Mutating an antibody Fv against a DUF6922 protein

The target was a DUF6922 domain-containing protein from Ignavibacteria: MNKLSEKQKKYFWDCNFDELNFEDHKKFILIRLLTFADFEGIKFILKNYSAKEVNDYINSKGAMTLTHNNLCFWQKLTKYDELWEK

The starting Fv, with its heavy chain (HC) and light chain (LC) each numbered sequentially, was: VH: QVQLVQSGAEVKKPGASVKVSCRASGYTFTRYSISWVRQAPGQGLEWMGWINADNLYSDYSQKLQGRVTMTTDTSTNTVYMELRTLQSDDTAVYYCARFPLFGDPNDESSGFDVWGQGTTVTVSS VL: DVVMTQSPLSLPVTLGQPASISCRSSQSLSDYPGNDNLNWFQQGPGQSPRRLIYKGSKRSSGVPDRFSGSGSGTDFTLKISRVEAEDVGVYYCMQHEDLPFTFGGGTKVEIK

In silico complex, binder last:
Amino acid sequence: MNKLSEKQKKYFWDCNFDELNFEDHKKFILIRLLTFADFEGIKFILKNYSAKEVNDYINSKGAMTLTHNNLCFWQKLTKYDELWEK
Amino acid sequence: QVQLVQSGAEVKKPGASVKVSCRASGYTFTRYSISWVRQAPGQGLEWMGWINADNLYSDYSQKLQGRVTMTTDTSTNTVYMELRTLQSDDTAVYYCARFPLFGDPNDESSGFDVWGQGTTVTVSS
Amino acid sequence: DVVMTQSPLSLPVTLGQPASISCRSSQSLSDYPGNDNLNWFQQGPGQSPRRLIYKGSKRSSGVPDRFSGSGSGTDFTLKISRVEAEDVGVYYCMQHEDLPFTFGGGTKVEIK
């Protein structure tokens, strides 16, 4: 099942959104949404990714490529278990 | 124009340390991370690690953990790479190269589009 | 670590003839179809590396159109349609899918 909807299309301006599939492109989608960190993107991540998946990324390649504000924001969010879909 | 200008050649004895600088100009320094890549004589390229100029985090290749430190000086748009406890097999040309932070609308910058000129470090007794 | 394997290691070519360099990775470099985290670099004698190709197939600004990149996933090819004297040097592929970033062993292109 493709969890992407038209609400996420704005994050993928440089590729063919209709060819994106959540299960096949999960890492690429995560990287893109972490970067923008707007309300719709945050809700999508909290619903569809685990805190562990996000934490693992932001402490590796994400630390190299995220701004200070984005990194700090996601580091805090991964520590609040109640926000993430169980 | 966008450029990375590195400090000059160094000759060191085993056990010493070296600190190479990489000064950026022509672009917004805090929108990129800087990687260091070295090349031993007649050999290929070896990635050493990175420092993010915005969040100030750094990490290094497992081979070099404990011996290398990367720092920045935002006031001069400069990255420093210090390699400690030098051995003869650390003889190489050391390059800095930039990698854009994500979220830049110019997606063609997939990294290492700009390199420094290289700094030769020779470790001999 | 992702292993990058280039072939050939040495590539003597005649001026004006095509050249082809292969790069293979130990894991997929694809983010999504048409987007691979693979760059090609050229290093002339005594020079810094210069990026030729990014995302597996896109030419960097200022790179002549005789250079082209193709392939996806784990298999990539750099082609020079007609080799010129200035093309001598060592060519490297590099993956930036996972840390640590890793390079192929290099392919030395020279005029025979």

All structures and mutation effects described here came from computation, and none was measured experimentally.

HC N55R was flagged as probably binding more loosely than the starting design, which remained the baseline. HC Asn55, in CDR-H2, had hydrogen-bonded to the backbone of target Ala63 and Leu66 and rested against His68 and Leu71. Arginine found no stable contact, and neighbouring HC Asn52 lost its hold on target Met64. A short amide can meet a nearby backbone precisely, whereas arginine was probably too long to do so.

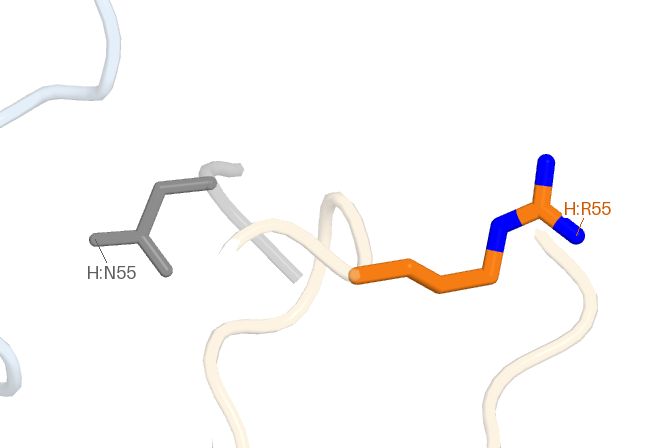
HC N55R is shown with the old binder laid onto the new pose, the old side chain gray and the new one orange, and no target residue (blue in close-ups) near enough to draw. Here and below, any dashes link polar atoms that lie close in one sampled model; the text counts only contacts that most of the models share.

HC L101F was likely a wash and was not kept. The CDR-H3 leucine lay against target Thr65 and Thr67, and phenylalanine also reached Leu66. LC Tyr32 gained contacts with target Asn16 and Glu19 as well, but touching more of the target brought no predicted advantage.

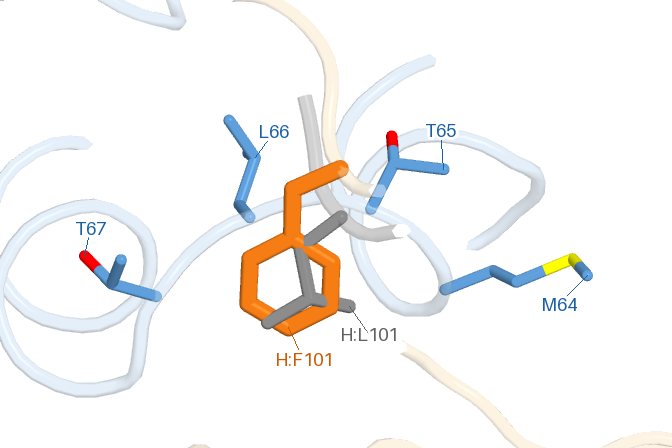
HC L101F is shown with target Met64, Thr65, Leu66 and Thr67.

With HC D54T in place, predicted binding fell sharply. HC Asp54 had leaned on target Thr67 and hydrogen-bonded to the backbone of His68. The variant could not be placed reliably, so its contacts were unknown. Aspartate is well suited to accepting a hydrogen bond from a backbone NH at the start of a helix, a role threonine may have filled poorly here.

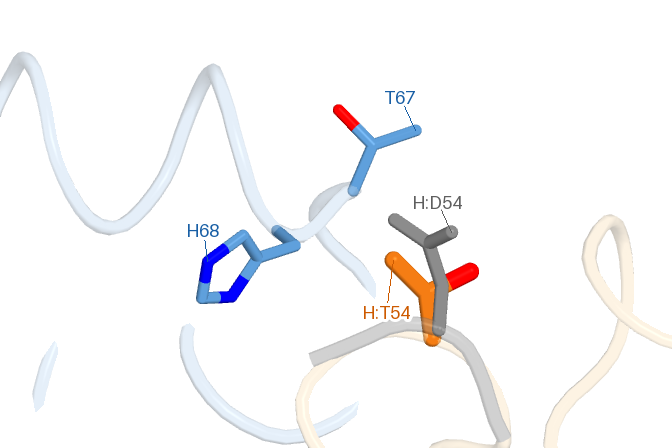
HC D54T is shown with target Thr67 and His68.

What HC F102S did to predicted binding was improve it, and this variant became the baseline. The CDR-H3 phenylalanine had packed against target Ile31, Thr35 and Thr65. Serine kept the backbone-to-backbone hydrogen bond with Thr65 and still touched Thr35, while adding hydrogen bonds to Thr35 and the Thr65 backbone. LC Tyr32 also gained a bond to the backbone of target Asp14. This threonine-lined spot apparently suited a small hydroxyl better than a large hydrophobic ring.

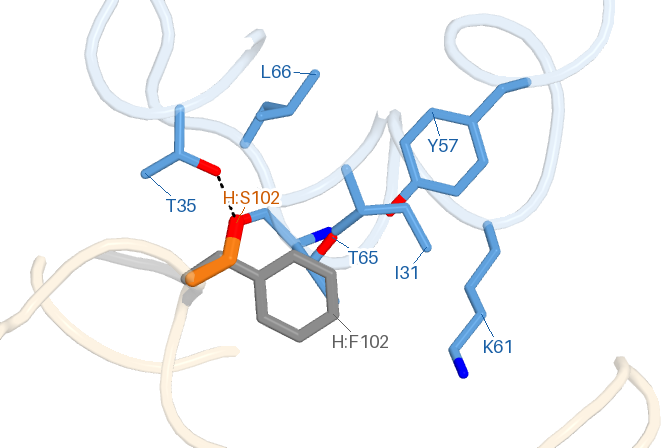
HC F102S is shown with target Ile31, Thr35, Tyr57, Lys61, Thr65 and Leu66.

For binding to the target, HC N55F was predicted to be detrimental. The ring touched target His68 but could not replace asparagine's hydrogen bonds to the Ala63 and Leu66 backbone, and HC Ser33 and Asn52 lost bonds too. Together with the arginine result, this suggested that the position depended on its compact amide.

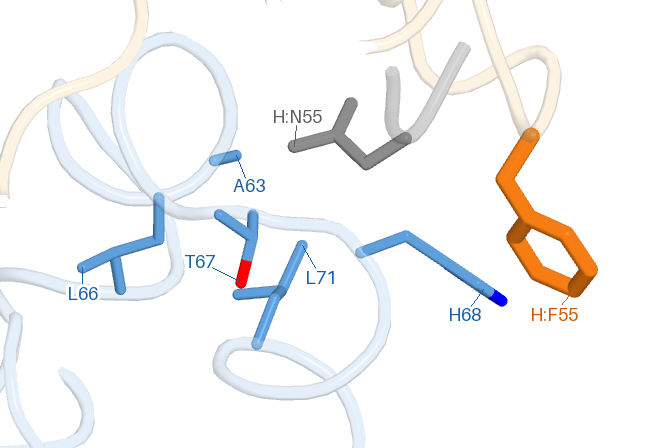
HC N55F is shown with target Ala63, Leu66, Thr67, His68 and Leu71.

HC S35G came out as probably looser than the baseline. HC Ser35, in CDR-H1, only grazed target Met64, and glycine made no lasting contact. However, HC Ser33 and Phe99 also stopped packing against Met64, and HC Trp50 lost target Ala63, which HC Tyr57 picked up. The serine may therefore have mattered as a support for the residues surrounding the methionine.

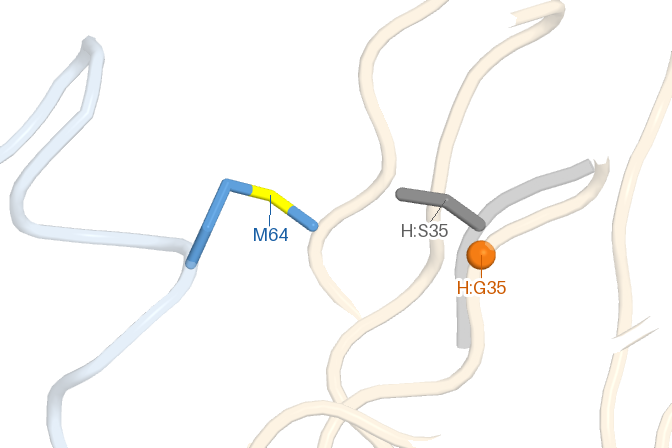
HC S35G is shown with target Met64.

HC N52Q was likely a setback. Like asparagine, glutamine hydrogen-bonded to the backbone of target Ala63, Met64 and Leu66, but it no longer packed against Met64. HC Ser33 lost its contacts with that methionine and HC Asp54 lost target Thr67, although HC Leu56 gained His68. Making room for an extra methylene probably shifted the neighbours, even with the amide chemistry preserved.

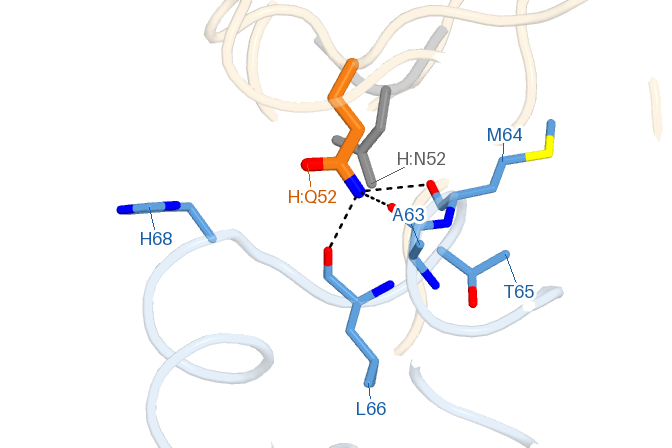
HC N52Q is shown with target Ala63, Met64, Thr65, Leu66 and His68.

With HC L101F in place again, now alongside HC Ser102, predicted binding stayed level. The ring once more added target Leu66 to the Thr65 and Thr67 contacts, while hydrogen bonds from HC Ser102 to the Thr65 backbone and from LC Tyr32 to the target Asp14 backbone disappeared. The gain and losses may have cancelled, and leucine was retained.

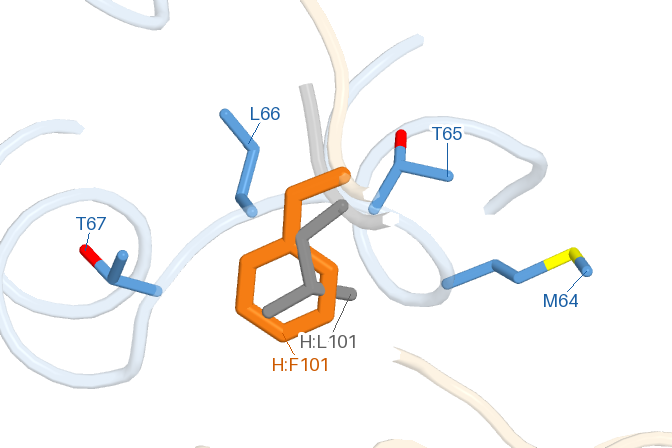
HC L101F is shown with target Met64, Thr65, Leu66 and Thr67.

The modelled effect of LC F101Y was to reduce binding greatly. In the baseline, this CDR-L3 phenylalanine lay against target Lys61 and Met64, but tyrosine kept only Lys61. HC Ser33 also lost Met64, and contacts shifted around HC Trp50 and Tyr57. The added hydroxyl probably did not fit where the two chains met around the methionine, and a new hydrogen bond from HC Tyr57 to target Gln75 did not compensate.

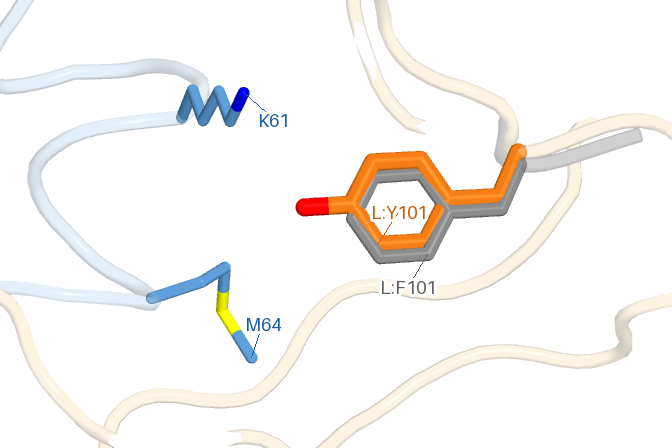
LC F101Y is shown with target Lys61 and Met64.

HC S33W was predicted to be highly detrimental to binding. HC Ser33, in CDR-H1, had both touched target Met64 and hydrogen-bonded to its backbone. No trustworthy pose emerged with tryptophan, so crowding by the bulky indole was a plausible explanation that could not be checked against contacts.

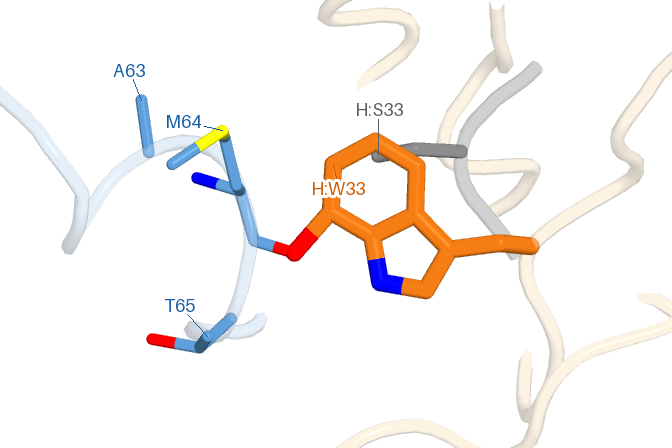
HC S33W is shown with target Ala63, Met64 and Thr65.

HC S33Q was flagged as probably weaker than the baseline. Glutamine still touched target Met64 but lacked serine's bond to its backbone. The disturbance reached CDR-H3, where HC Phe99 lost target Met64 and Thr65 and HC Ser102 lost a bond to the Thr65 backbone. Being polar was apparently not enough if the side chain was also long.

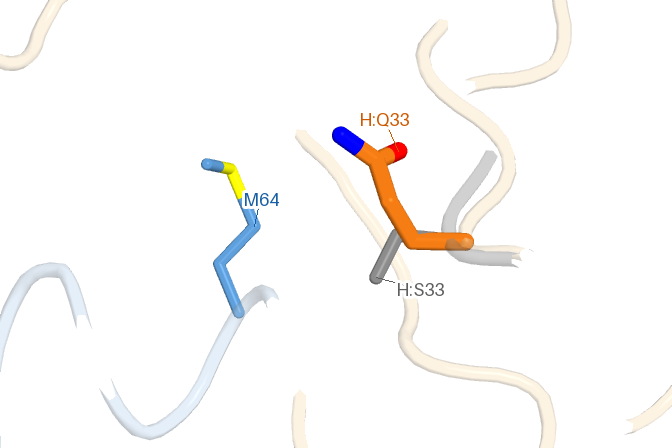
HC S33Q is shown with target Met64.

HC S33Y was likely a major setback. Serine's close fit to target Met64 gave way to a complex too uncertain to interpret. Tryptophan, glutamine and tyrosine had all fared worse, the aromatics most of all, which pointed to a shortage of room at this position.

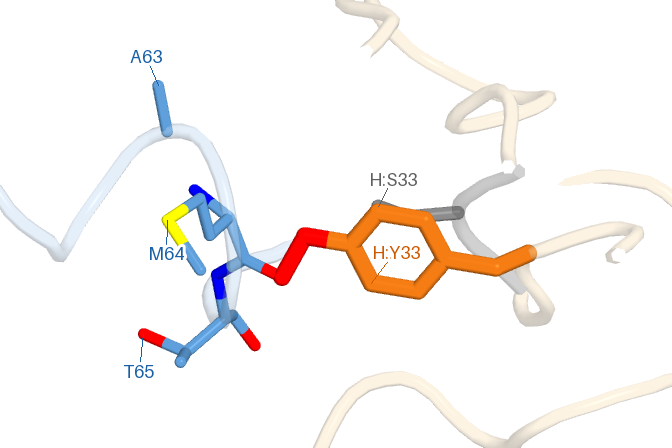
HC S33Y is shown with target Ala63, Met64 and Thr65.

With HC P105E in place, computed binding held steady, and the baseline was unchanged. The CDR-H3 proline had rested on target Trp13, which glutamate only brushed. That particular packing seemed to be dispensable.

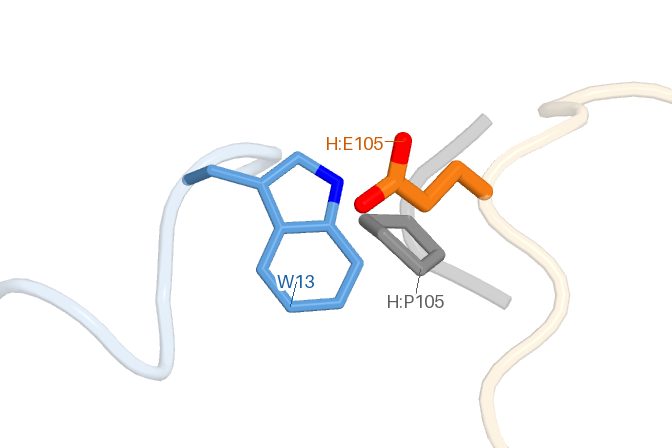
HC P105E is shown with target Trp13.

What HC L101Q did to predicted binding was essentially nothing, so leucine stayed. Glutamine kept the contact with target Thr65 but gave up Thr67, and HC Ser102 lost a bond to the Thr65 backbone. With aliphatic, aromatic and polar residues performing alike, HC position 101 appeared tolerant.

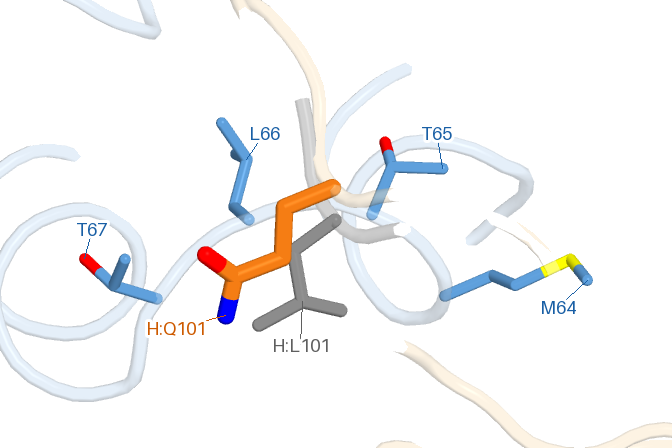
HC L101Q is shown with target Met64, Thr65, Leu66 and Thr67.

For modelled binding, HC N52Y was severely detrimental. Tyrosine kept the bonds to the backbone of target Ala63 and Leu66 and spread across those residues, Thr67, His68 and Leu71. LC Glu97 even gained a salt bridge to target Lys61. Yet both this position and HC Ser33 lost their hydrogen bonding and packing with target Met64, and HC Asp54 lost Thr67. As with glutamine, a larger residue seemed to spoil the fit around Met64, and contacts elsewhere did not make up for it.

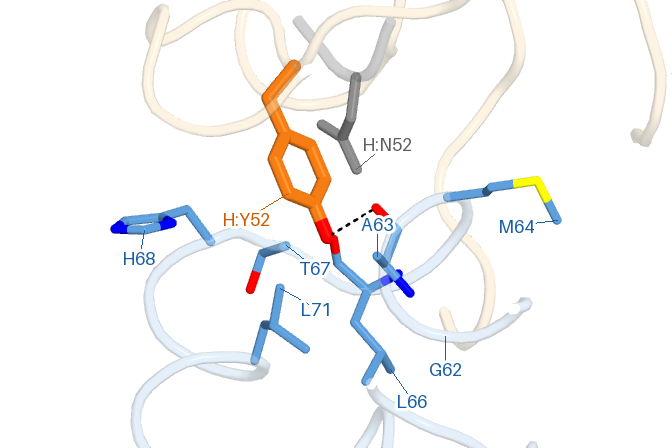
HC N52Y is shown with target Gly62, Ala63, Met64, Leu66, Thr67, His68 and Leu71.

HC P105L came out as probably tighter than the baseline and was carried forward with HC F102S. Proline had touched target Trp13, whereas leucine made no consistent target contact in this model, and LC Tyr32 lost its bond to the target Asp14 backbone. These contacts did not explain the gain. Releasing proline's constraint on the CDR-H3 backbone was one possible cause, though glutamate had done that without benefit, so leucine's own character presumably mattered too.

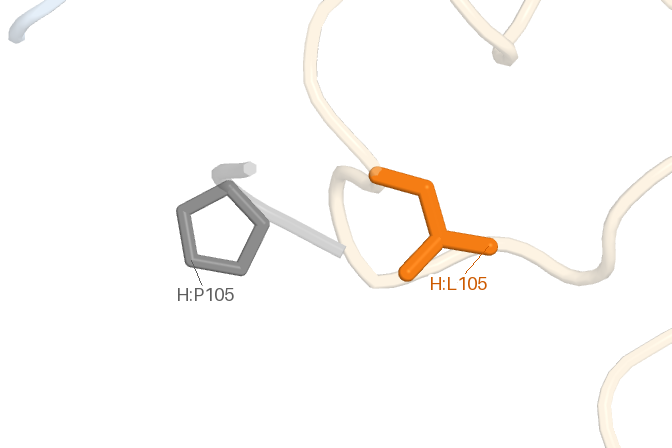
HC P105L is shown with the old binder laid onto the new pose and no target residue near enough to draw.

HC F99Y was likely an improvement, and it joined the baseline. The CDR-H3 ring stayed against target Met64 and Thr65, and tyrosine added a hydrogen bond to Lys61. The same substitution at LC position 101 had cost contact with Met64. Here the hydroxyl probably helped because it found a partner while leaving the packing intact.

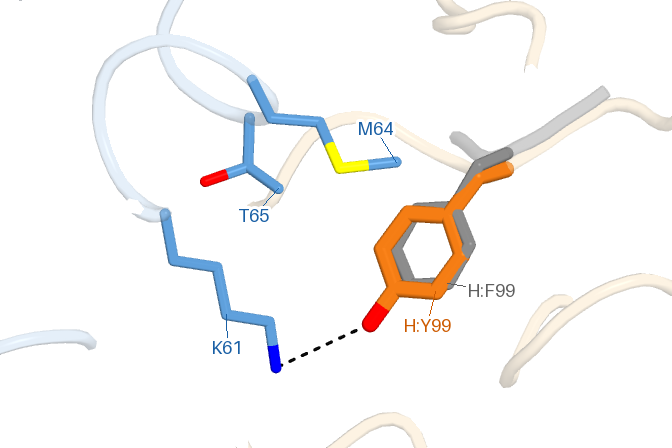
HC F99Y is shown with target Lys61, Met64 and Thr65.

With LC D31L in place, predicted binding stayed level, and the mutation was not adopted. The CDR-L1 aspartate had touched target Phe28, and leucine reached Lys27 as well. Target Asp14 gained a salt bridge with LC Lys55 but also came near the like charge of HC Asp107. HC Ser102 traded its hydrogen bond with target Thr35 for one with Thr65, and LC Pro33 lost target His25. These changes may simply have offset one another.

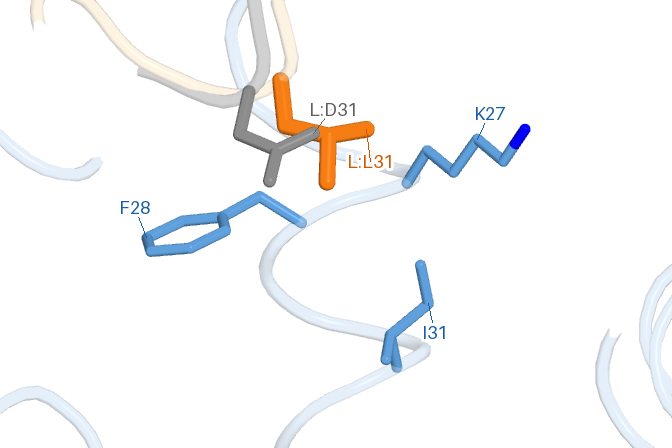
LC D31L is shown with target Lys27, Phe28 and Ile31.

The best design overall combined HC F102S, P105L and F99Y: VH: QVQLVQSGAEVKKPGASVKVSCRASGYTFTRYSISWVRQAPGQGLEWMGWINADNLYSDYSQKLQGRVTMTTDTSTNTVYMELRTLQSDDTAVYYCARYPLSGDLNDESSGFDVWGQGTTVTVSS VL: DVVMTQSPLSLPVTLGQPASISCRSSQSLSDYPGNDNLNWFQQGPGQSPRRLIYKGSKRSSGVPDRFSGSGSGTDFTLKISRVEAEDVGVYYCMQHEDLPFTFGGGTKVEIK

It was predicted to bind far better than the starting Fv, and its interface was modelled with confidence. In this model HC Leu105 lay against target Trp13 and Phe36, a hydrophobic contact that might account for its benefit, although it had not been seen when the mutation was introduced.

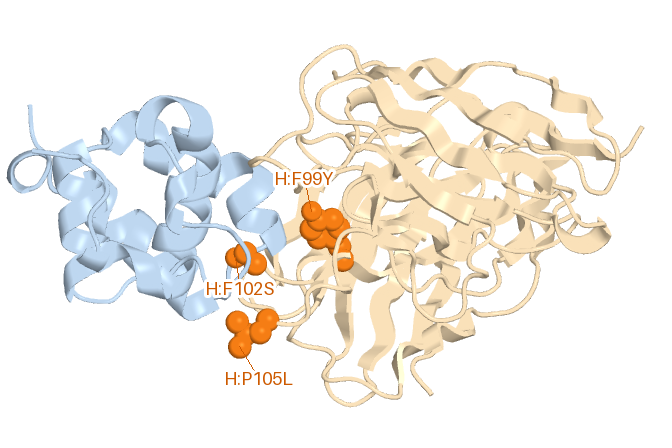
The whole final complex is shown with the target pale blue, the binder pale orange and the side chains that differ from the start as orange spheres.

Taken together, the predictions favored a binder that enclosed target Met64 and hydrogen-bonded to the backbone from Ala63 to His68. Short polar side chains made those bonds at HC Ser33, Asn52, Asp54, Asn55 and Ser102, the last also bonding to target Thr35. Aromatic rings at HC Trp50, HC Tyr99 and LC Phe101 surrounded the methionine, apparently supported by HC Ser35, with the tyrosine hydroxyl reaching target Lys61. Leucine was preferred at HC position 105, while HC 101 and LC 31 tolerated the replacements tried. LC Tyr32 packed near target Phe28, and LC Glu97 and Asp98 formed salt bridges with target Lys27, but their importance went untested.

The predictions disfavored larger residues at HC positions 33, 52 and 55, threonine at HC 54, glycine at HC 35 and an added hydroxyl at LC 101. In these models, extra contacts did not pay when they came at the expense of the close fit around target Met64.